The site on this cupin type-2 domain-containing protein from Caproiciproducens faecalis posed an awkward chemical problem. Acidic and basic side chains sat among aromatic and aliphatic ones, across both strands and loops, so a binder had to satisfy opposite charges while covering the greasy patches between them.

The target sequence: MEKIYKKMAQENWKDVVVNDRRVGVKIKNFEAEKANLRLQEIEYTGRDSKAHQHIHEQIVITIRGTMDMTIEDRVYHLEPGDFIAIPPDAMHYTRVTDPNGVNNLLIFIPKQDERY

The starting antibody Fv: VH: QVQLVESGGGVVQPGRSLRLSCAASGFDISSKSVHWVRQAPGKGLEWVAVMYGYNGDTDYVDSVKGRFTISRDNSKNTLYLQMNRLRAEDTAVYYCARGFSGSANSENPGNPNYRNVWGQGTTVTVSS VL: DIQMTQSPSSLSASVGDRVTITCRASQGIYEYLGWYQQKPGKAPKRLIYAADNLESGVPSRFSGSGSGTEFTLTISSVQPEDFVTYYCLQIYSPPLTFGGGTKVEIK

Modelled complex:
């Protein structure tokens, strides 16, 4: 499996499905040697995402559009080019604020399939 | 149950210092953001400061920047507000509180991580 | 900084009246607003979060509405225990800011 290079423009988007329903999120994945990378596109819904936490640090880089990321009692307003690192085990959720949706790059460290 | 209890208030002269404590029970102080909110006699509520749980970052209202400092002692499950160079305008009841955010998502309501909790307050009086 | 302008500063009502309190934000804050009740000598208690979501255990006569810059708290039929002070709070950006408060008094 190639861990050095992937031309993401040639990859197909995959809809995220929860309980047999599309949730307005589509993704493309790249598994590198020490991290998982994900391109993500989220449509505008006017609703918050499900709050959750995980053991991985999750870095989010907003490429297009705007969204809010709530970590604890702080709302971070993400614009194109902004970086945020969600600490391990931090409770967080998001809301897309751009009517045209948002595109993000996600980085998970260590890889999502690794455990302590 | 989840509880916050403030202490350390008192009467002090202008220019002096005071340290407030906010003791948490029912949750780890290091895992949740905890805020200070104050209320001057006969006045409204004013947000003062926060320490964010997981990374320890802080924010302050401009009127206290450089004078007030939040810290915490995780082994005592306690947040502190160090108040230096106190002024008469700092006279207030000081509350600590958590859980100001909340989400309409049906899987988020009722989550104990978002429960809004206040202490009962401690009084600081700055006068000559 | 985001200013929250709350009105009126006080109002008088009889038991059973409908009461409406408003907050205006100096800039758009989407739905990042909560409503709080404070009885004399007590800490505040949250009634509404995210503009229109009722906190668990709060009576259904309380409701919130609004988004962007204009927000309302409504008490559909005010009860004797509701004659206290109310505040809005924006959490969109630090510093967090409360409205100036509304004292609801018995007529």
């Amino acid at each position: 499996m190639e861990k050095i290079y992937k031309k993401m423009a040639q990859e197909n988007w995959k809809d995220v499905v929860v309980n047999d329903r599309r949730v307005g999120v589509k993704i493309k994945n790249f598994e590198a040697e020490k991290a998982n990378l994900r391109l993500q596109e989220i449509e505008y819904t006017g609703r918050d995402s499900k709050a959750h936490q995980h053991i991985h640090e999750q870095i989010v880089i907003t490429i297009r559009g705007t969204m809010d990321m709530t970590i604890e009692d702080r709302v971070y307003h993400l614009e194109p080019g902004d970086f945020i690192a969600i600490p391990p085990d931090a409770m967080h959720y998001t809301r897309v604020t751009d009517p045209n949706g948002v595109n993000n790059l996600l980085i998970f460290i260590p890889k999502q399939d690794e455990r302590y | 149950q989840v509880q916050l209890v403030e202490s350390g208030g008192g009467v002090v002269q202008p220019g002096r210092s005071l340290r407030l404590s906010c003791a948490a029970s029912g949750f780890d102080i290091s895992s949740k953001s905890v805020h200070w909110v104050r209320q001057a006699p006969g006045k409204g509520l004013e947000w003062v400061a926060v320490m964010y749980g997981y990374n320890g970052d802080t924010d302050y209202v401009d009127s206290v920047k450089g004078r007030f400092t939040i810290s915490r002692d995780n082994s005592k499950n306690t947040l502190y507000l160090q108040m230096n160079r106190l002024r008469a305008e700092d006279t207030a009841v000081y509350y600590c509180a958590r859980g100001f955010s909340g989400s309409a998502n049906s899987e988020n309501p009722g989550n104990p991580n978002y429960r809004n909790v206040w202490g009962q307050g401690t009084t600081v009086t700055v006068s000559s | 900084d985001i200013q929250m302008t709350q009105s009126p500063s006080s109002l008088s009502a009889s038991v059973g009246d409908r009461v409406t309190i408003t907050c205006r934000a100096s800039q758009g804050i989407y739905e990042y607003l909560g409503w709080y009740q404070q009885k004399p000598g007590k800490a505040p208690k949250r009634l509404i979060y995210a503009a229109d979501n009722l906190e668990s255990g709060v009576p259904s006569r309380f409701s919130g509405s609004g988004s962007g810059t204009e927000f309302t708290l409504t008490i559909s039929s005010v009860q004797p225990e509701d004659f206290v002070t109310y505040y809005c709070l924006q959490i969109y950006s630090p510093p967090l800011t409360f409205g100036g408060g509304t004292k609801v008094e018995i007529k």

All structures, and all verdicts on whether binding rose, fell or held, came from computation rather than experiment. H: and L: mark the antibody's heavy and light chains, numbered sequentially, and unprefixed residues belong to the target. Each mutant was built on the baseline, the best design up to that point.

## Mutant 1: H:Tyr52 and H:Phe100

The first mutant paired H:Tyr52Glu with H:Phe100Thr, and the predicted call was reduced binding. H:Tyr52, in CDR-H2, had rested against Arg74, while H:Phe100, in CDR-H3, had hydrogen-bonded to Asp73 through its backbone. Glutamate might seem a natural partner for arginine, but the model could not place this mutant reliably, and neither substitution could be blamed individually.

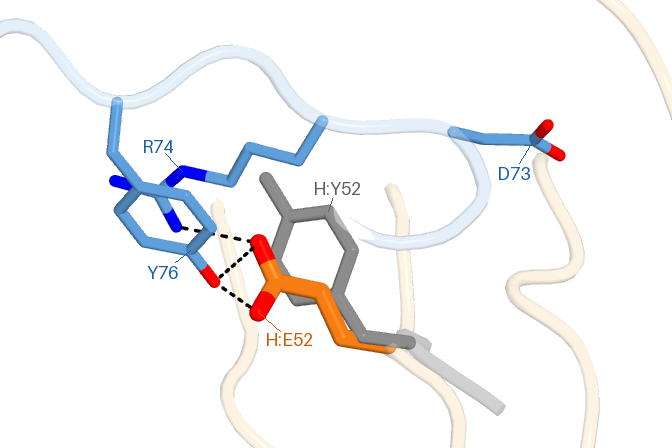
H:Tyr52Glu near Asp73, Arg74 and Tyr76, with the old side chain in gray, the new one in orange and target residues in blue. The close-ups each come from a single predicted structure, whose polar contacts are dashed; the description keeps to bonds found in a majority of the models.

## Mutant 2: L:Tyr92

L:Tyr92Met yielded a looser predicted binder. This CDR-L3 tyrosine had lain against His77 and hydrogen-bonded to it through the backbone. No dependable pose emerged with methionine, which may have been a poor stand-in for a flat ring with a polar tip.

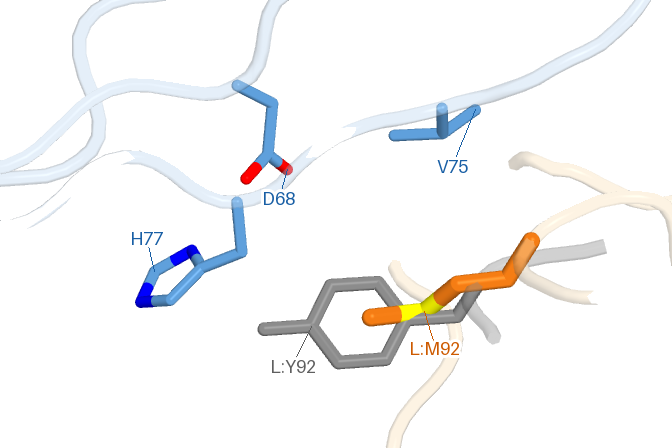
L:Tyr92Met with Asp68, Val75 and His77.

## Mutant 3: L:Ser93

Variant L:Ser93Glu behaved as an improved binder in the model and became the baseline. Like serine, glutamate hydrogen-bonded to His77, but it also packed against that residue, so its extra reach probably helped. Next door, L:Tyr92 lost its backbone bond to His77, while H:Asn113 gained a hydrogen bond to Gln53.

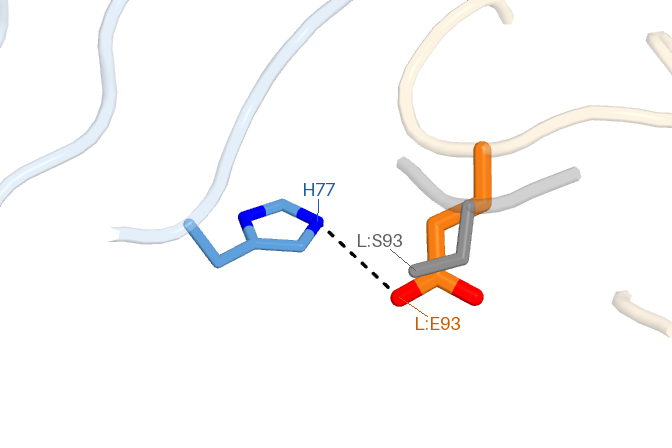
L:Ser93Glu beside His77.

## Mutant 4: H:Tyr54 and H:Ser101

Introducing H:Tyr54Thr and H:Ser101Gly lowered predicted affinity sharply and left no trustworthy pose. H:Tyr54 had covered Ile71, Glu72, Tyr76 and Pro87, with a hydrogen bond to Tyr76. H:Ser101 had bonded to Asp73 and the Glu72 backbone. The pair removed both a broad aromatic surface and a well-connected hydroxyl, and either loss could have been costly.

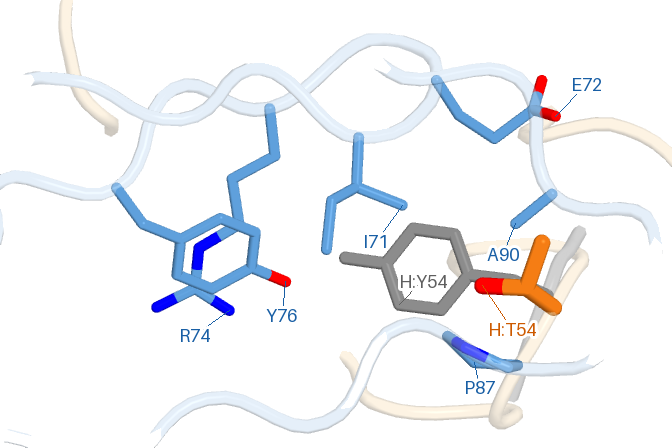
H:Tyr54Thr among Ile71, Glu72, Arg74, Tyr76, Pro87 and Ala90.

## Mutant 5: H:Asn113

With H:Asn113Thr, predicted affinity was neither gained nor lost, and the baseline stood. Threonine preserved this CDR-H3 position's contact with Met91 but dropped the hydrogen bond to Gln53. A salt bridge from H:Lys32 to Glu72 also vanished. Apparently neither was essential here.

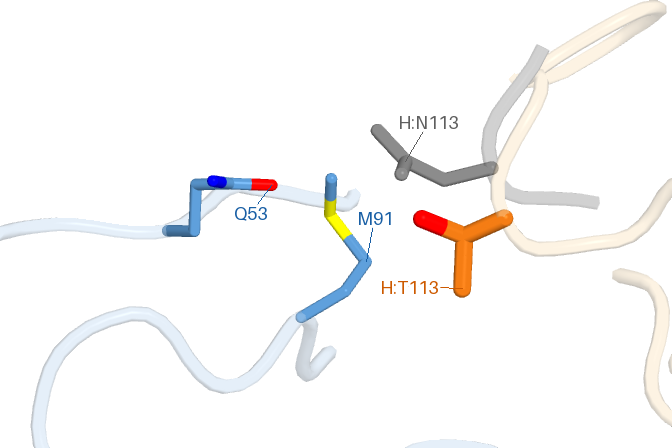
H:Asn113Thr with Gln53 and Met91.

## Mutant 6: L:Tyr92

Next came L:Tyr92Val, and the predicted call was greatly reduced binding. In this baseline, the tyrosine lay across Val75 and His77 and hydrogen-bonded to the latter. The mutant could not be placed with confidence. Short, branched valine presumably lacked both the reach and the polarity for the job.

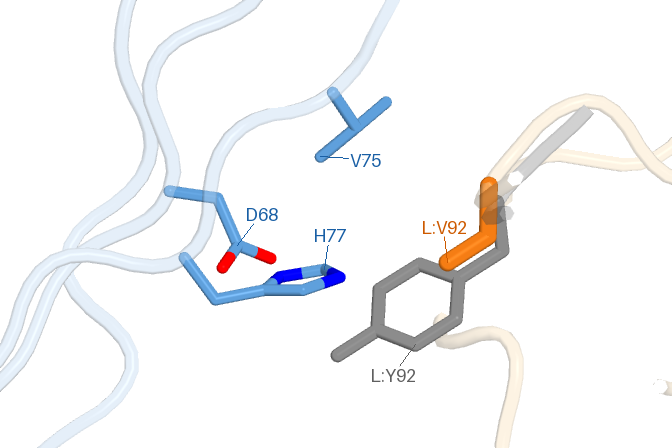
L:Tyr92Val laid onto the earlier design's pose, with Asp68, Val75 and His77.

## Mutant 7: H:Ser33 and L:Tyr32

H:Ser33His and L:Tyr32Phe, applied together, yielded a much looser predicted binder with no reliable pose. H:Ser33, in CDR-H1, had only grazed Glu72 and Asp73, and L:Tyr32, in CDR-L1, had leaned on Val75. Histidine may have crowded the acidic loop, or the tyrosine's hydroxyl may have mattered more than its contacts suggested.

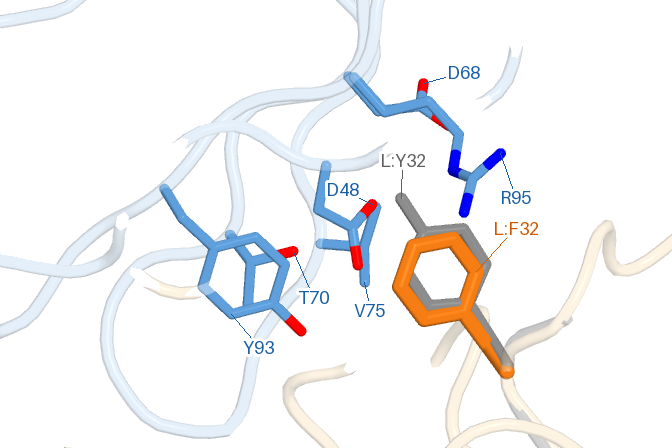
L:Tyr32Phe laid onto the earlier design's pose, with Asp48, Asp68, Thr70, Val75, Tyr93 and Arg95.

## Mutant 8: H:Ser33 and L:Tyr30

The variant carrying H:Ser33Val and L:Tyr30Arg was modelled as equivalent to the baseline and was not kept. Valine made fuller contact with Glu72 and Asp73. Arginine retained the tyrosine's contact with Thr97 and added a salt bridge to Asp68. However, L:Tyr92 swapped its side-chain bond to His77 for a backbone one, and L:Glu93 lost its bond there, perhaps cancelling the gains.

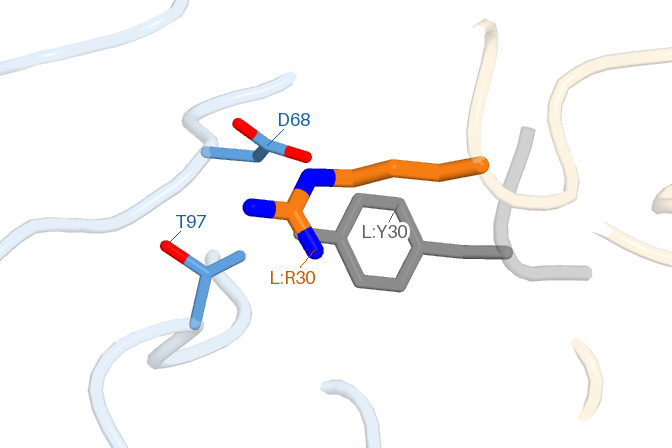
L:Tyr30Arg with Asp68 and Thr97.

## Mutant 9: L:Ile91 and L:Tyr92

Introducing L:Ile91Val and L:Tyr92Leu lowered computed affinity. L:91 merely brushed Val75 before and after. Leucine at L:92 still packed against Val75 but gave up His77, and L:Glu93 stopped packing there too. A new salt bridge from H:Asp57 to Arg74 did not compensate. The weakened hold on His77 was the likelier cause, though the pairing left that unproven.

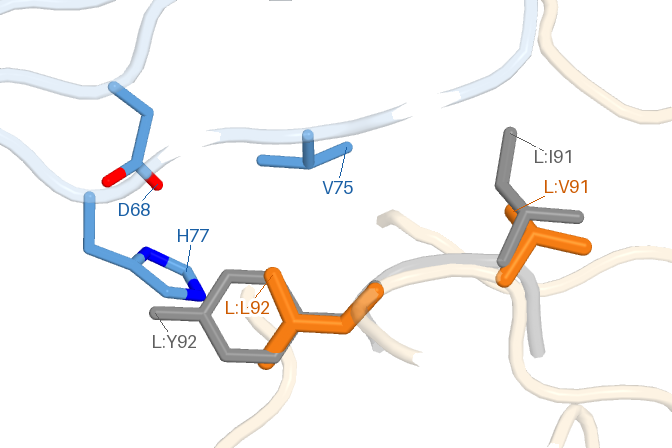
L:Tyr92Leu and L:Ile91Val with Asp68, Val75 and His77.

## Mutant 10: H:Ser101 and L:Tyr92

As a result of H:Ser101Lys and L:Tyr92Phe, much predicted affinity was lost, along with any credible pose. Both substitutions removed a hydroxyl that had bonded to the target, one at Glu72 and Asp73, the other at His77. Lysine's charge suited the acidic loop in principle, but its length may not have fitted the serine's place.

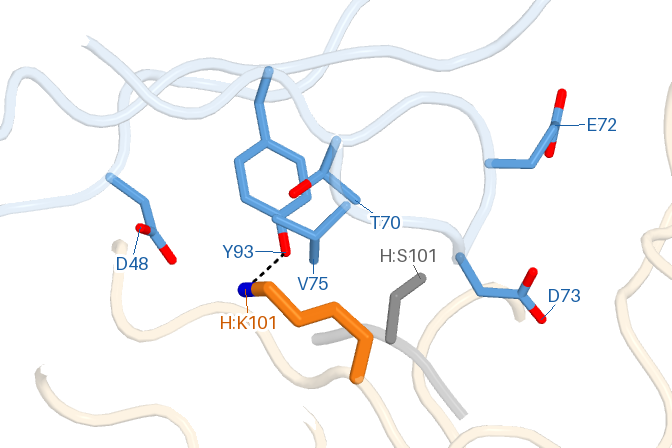
H:Ser101Lys among Asp48, Thr70, Glu72, Asp73, Val75 and Tyr93.

## Mutant 11: H:Tyr114

For H:Tyr114Leu, the predicted call was reduced binding. This CDR-H3 tyrosine had spanned Ala51, Met91 and Tyr93, whereas leucine only skimmed the first two. The light chain's hydrogen bonds to His77 also disappeared. Hydrophobicity alone seemed insufficient for a patch that a broad ring had covered.

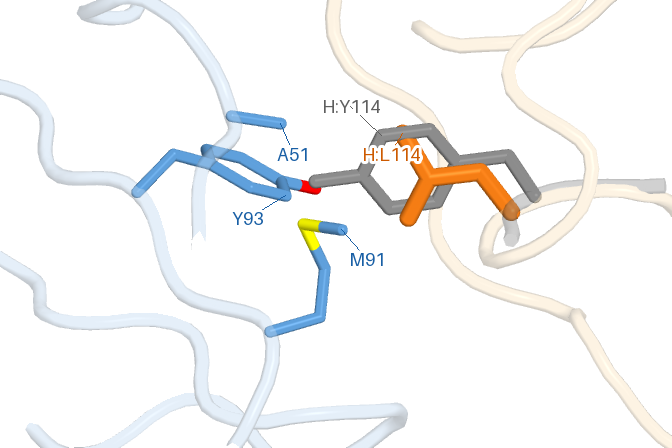
H:Tyr114Leu with Ala51, Met91 and Tyr93.

## Mutant 12: H:Tyr54 and H:Asp59

H:Tyr54Trp with H:Asp59Ser yielded a looser binder in the prediction. Tryptophan kept Pro87 and reached Asp89 and Ala90, but left Ile71, Glu72 and Tyr76. Serine gave up the aspartate's faint contact with Arg74, and H:Asn108 let go of Lys50 and Ala51. The larger ring seemed to relocate the packing without improving it, although it was never tested alone.

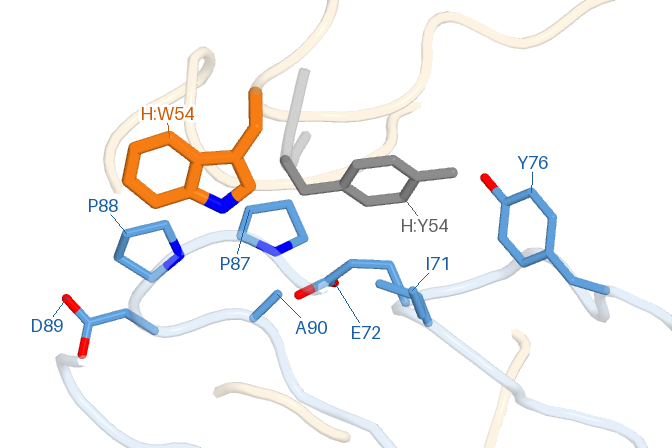
H:Tyr54Trp among Ile71, Glu72, Tyr76, Pro87, Pro88, Asp89 and Ala90.

## Mutant 13: L:Tyr92

Variant L:Tyr92Arg behaved as an improved binder in the model and took over as the baseline. Arginine gave up Val75 but still packed against and hydrogen-bonded to His77, and it added a salt bridge to Asp68. Its long, charged side chain could serve both partners, which plausibly explained why it outdid tyrosine where nonpolar replacements had not.

Elsewhere, H:Asp57 paired with Arg74, H:Ser103 shifted from Asp48 to the Ser49 backbone, and L:Glu93 lost its bond to His77.

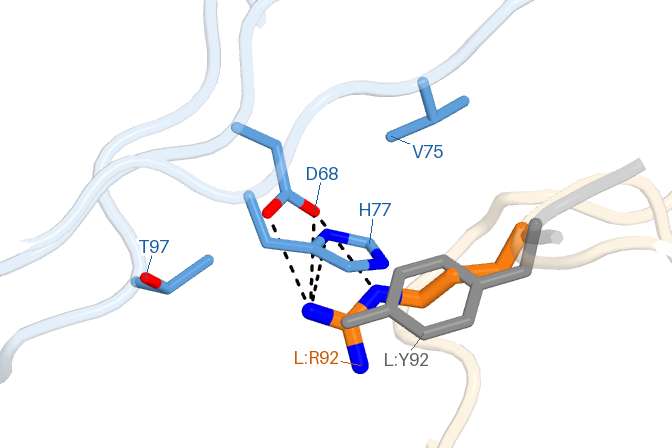
L:Tyr92Arg with Asp68, Val75, His77 and Thr97.

## Mutant 14: H:Asn108

Introducing H:Asn108Phe lowered predicted affinity. Neither the baseline's asparagine nor the phenylalanine held a steady target contact, so the effect was probably indirect, through the shape of CDR-H3. Along that loop, H:Ala104 lost its backbone bond to Asp48, H:Asn105 its contact with Ser49, and H:Asn113 its bond to Gln53.

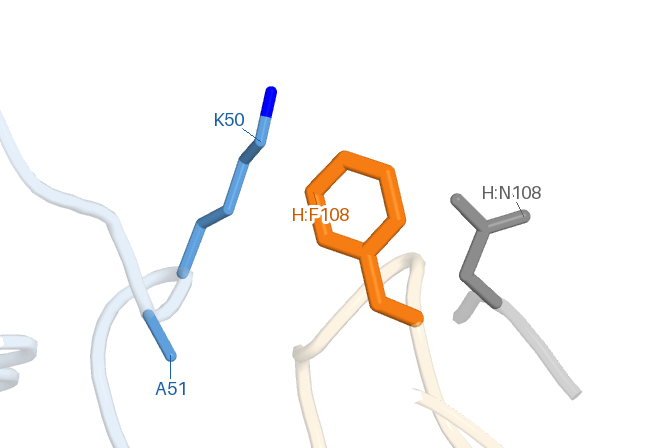
H:Asn108Phe with Lys50 and Ala51.

## Mutant 15: H:Ser101

With H:Ser101Gln, predicted affinity was lost. Serine had gripped Asp73 through both side chain and backbone. Glutamine still touched Asp73 but hydrogen-bonded to Tyr93 instead. H:His35 also lost its bond to Asp73, and H:Lys32 and H:Ser33 lost theirs to Glu72. This single substitution suggested that the network depended on a compact hydroxyl, consistent with the glycine and lysine mutants.

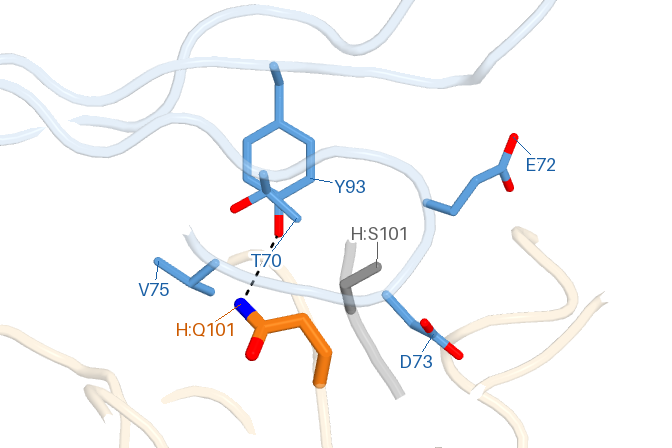
H:Ser101Gln among Thr70, Glu72, Asp73, Val75 and Tyr93.

## Mutant 16: H:Ser33 and H:Glu107

H:Ser33Lys was tried with H:Glu107Asp, and the predicted call was greatly reduced binding, without a convincing pose. By now H:Ser33 bonded to the Glu72 backbone and touched Asp73, while H:Glu107 formed a salt bridge with Lys50. Lysine may have been too bulky, as suspected for histidine at H:33, or aspartate too short to reach Lys50.

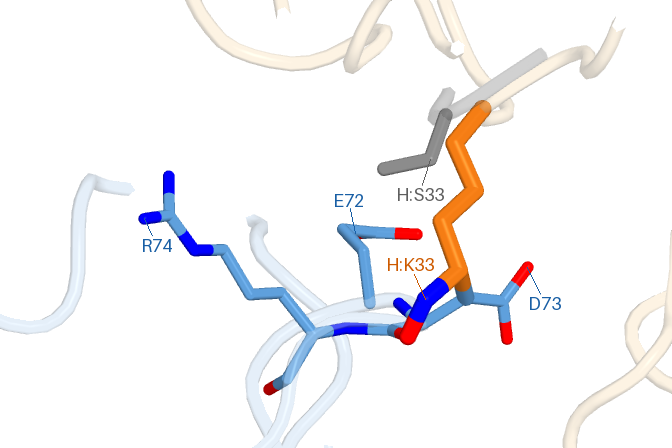
H:Ser33Lys with Glu72, Asp73 and Arg74.

## Mutant 17: H:Ala104 and H:Asn108

H:Ala104Ser and H:Asn108Phe, applied together, yielded a tighter predicted binder, and both were kept. Serine retained the alanine's backbone bond to Asp48 and added a side-chain hydrogen bond to it. H:108 again made no lasting contact. Since phenylalanine alone had hurt this same baseline, serine was the likely source of the gain, though it was not tested without its partner.

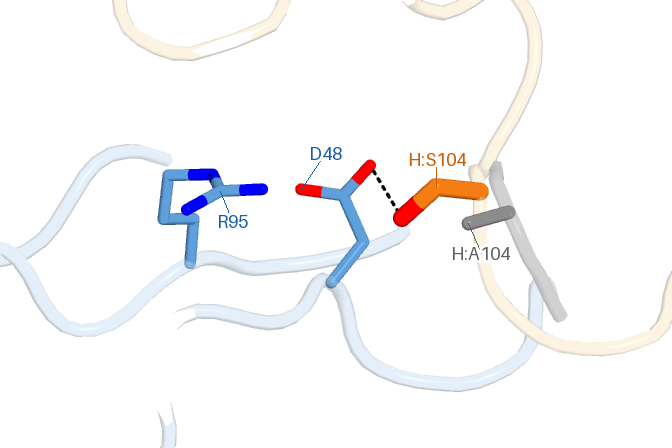
H:Ala104Ser with Asp48 and Arg95.

## What the predictions favored

The best design overall carried L:Ser93Glu, L:Tyr92Arg, H:Ala104Ser and H:Asn108Phe. It was predicted to bind far better than the start, with moderate confidence in its modelled interface.

Its sequence: VH: QVQLVESGGGVVQPGRSLRLSCAASGFDISSKSVHWVRQAPGKGLEWVAVMYGYNGDTDYVDSVKGRFTISRDNSKNTLYLQMNRLRAEDTAVYYCARGFSGSSNSEFPGNPNYRNVWGQGTTVTVSS VL: DIQMTQSPSSLSASVGDRVTITCRASQGIYEYLGWYQQKPGKAPKRLIYAADNLESGVPSRFSGSGSGTEFTLTISSVQPEDFVTYYCLQIREPPLTFGGGTKVEIK

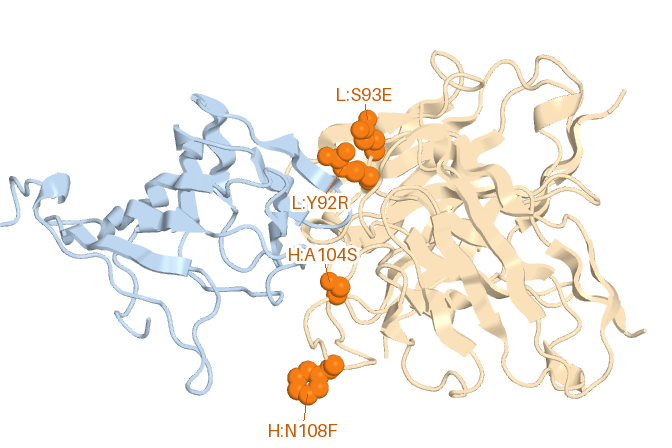
The final complex, with the target in pale blue, the binder in pale orange and side chains that differ from the start as orange spheres.

On the heavy chain, the predictions favored small hydrogen-bond donors against the acidic loops. H:Ser101 held Asp73, supported by H:His35 and the CDR-H3 backbone, while H:Ser104 engaged Asp48. Tyrosines covered the broader surfaces: H:Tyr52 at Arg74, H:Tyr54 around Pro87, and H:Tyr114 across Ala51, Met91 and Tyr93.

On the light chain, they favored a long, positive side chain at L:92 linking Asp68 and His77, with L:Tyr32 over Asp68 and Val75. Salt bridges from L:Glu31 to Arg95, H:Asp57 to Arg74 and H:Lys32 to Glu72 completed the interface. L:Glu93 helped when introduced but had no steady contact by the end, and H:113 tolerated threonine.

The predictions argued against nonpolar residues at L:92, longer side chains at H:101 and trading the ring at H:114 for leucine. With less certainty, because those substitutions came in pairs, they also disfavored bulk at H:33 and replacing the CDR-H2 tyrosines. Opposite charge alone was a poor guide: the modelled site favored side chains that also fitted the space and preserved neighboring hydrogen bonds.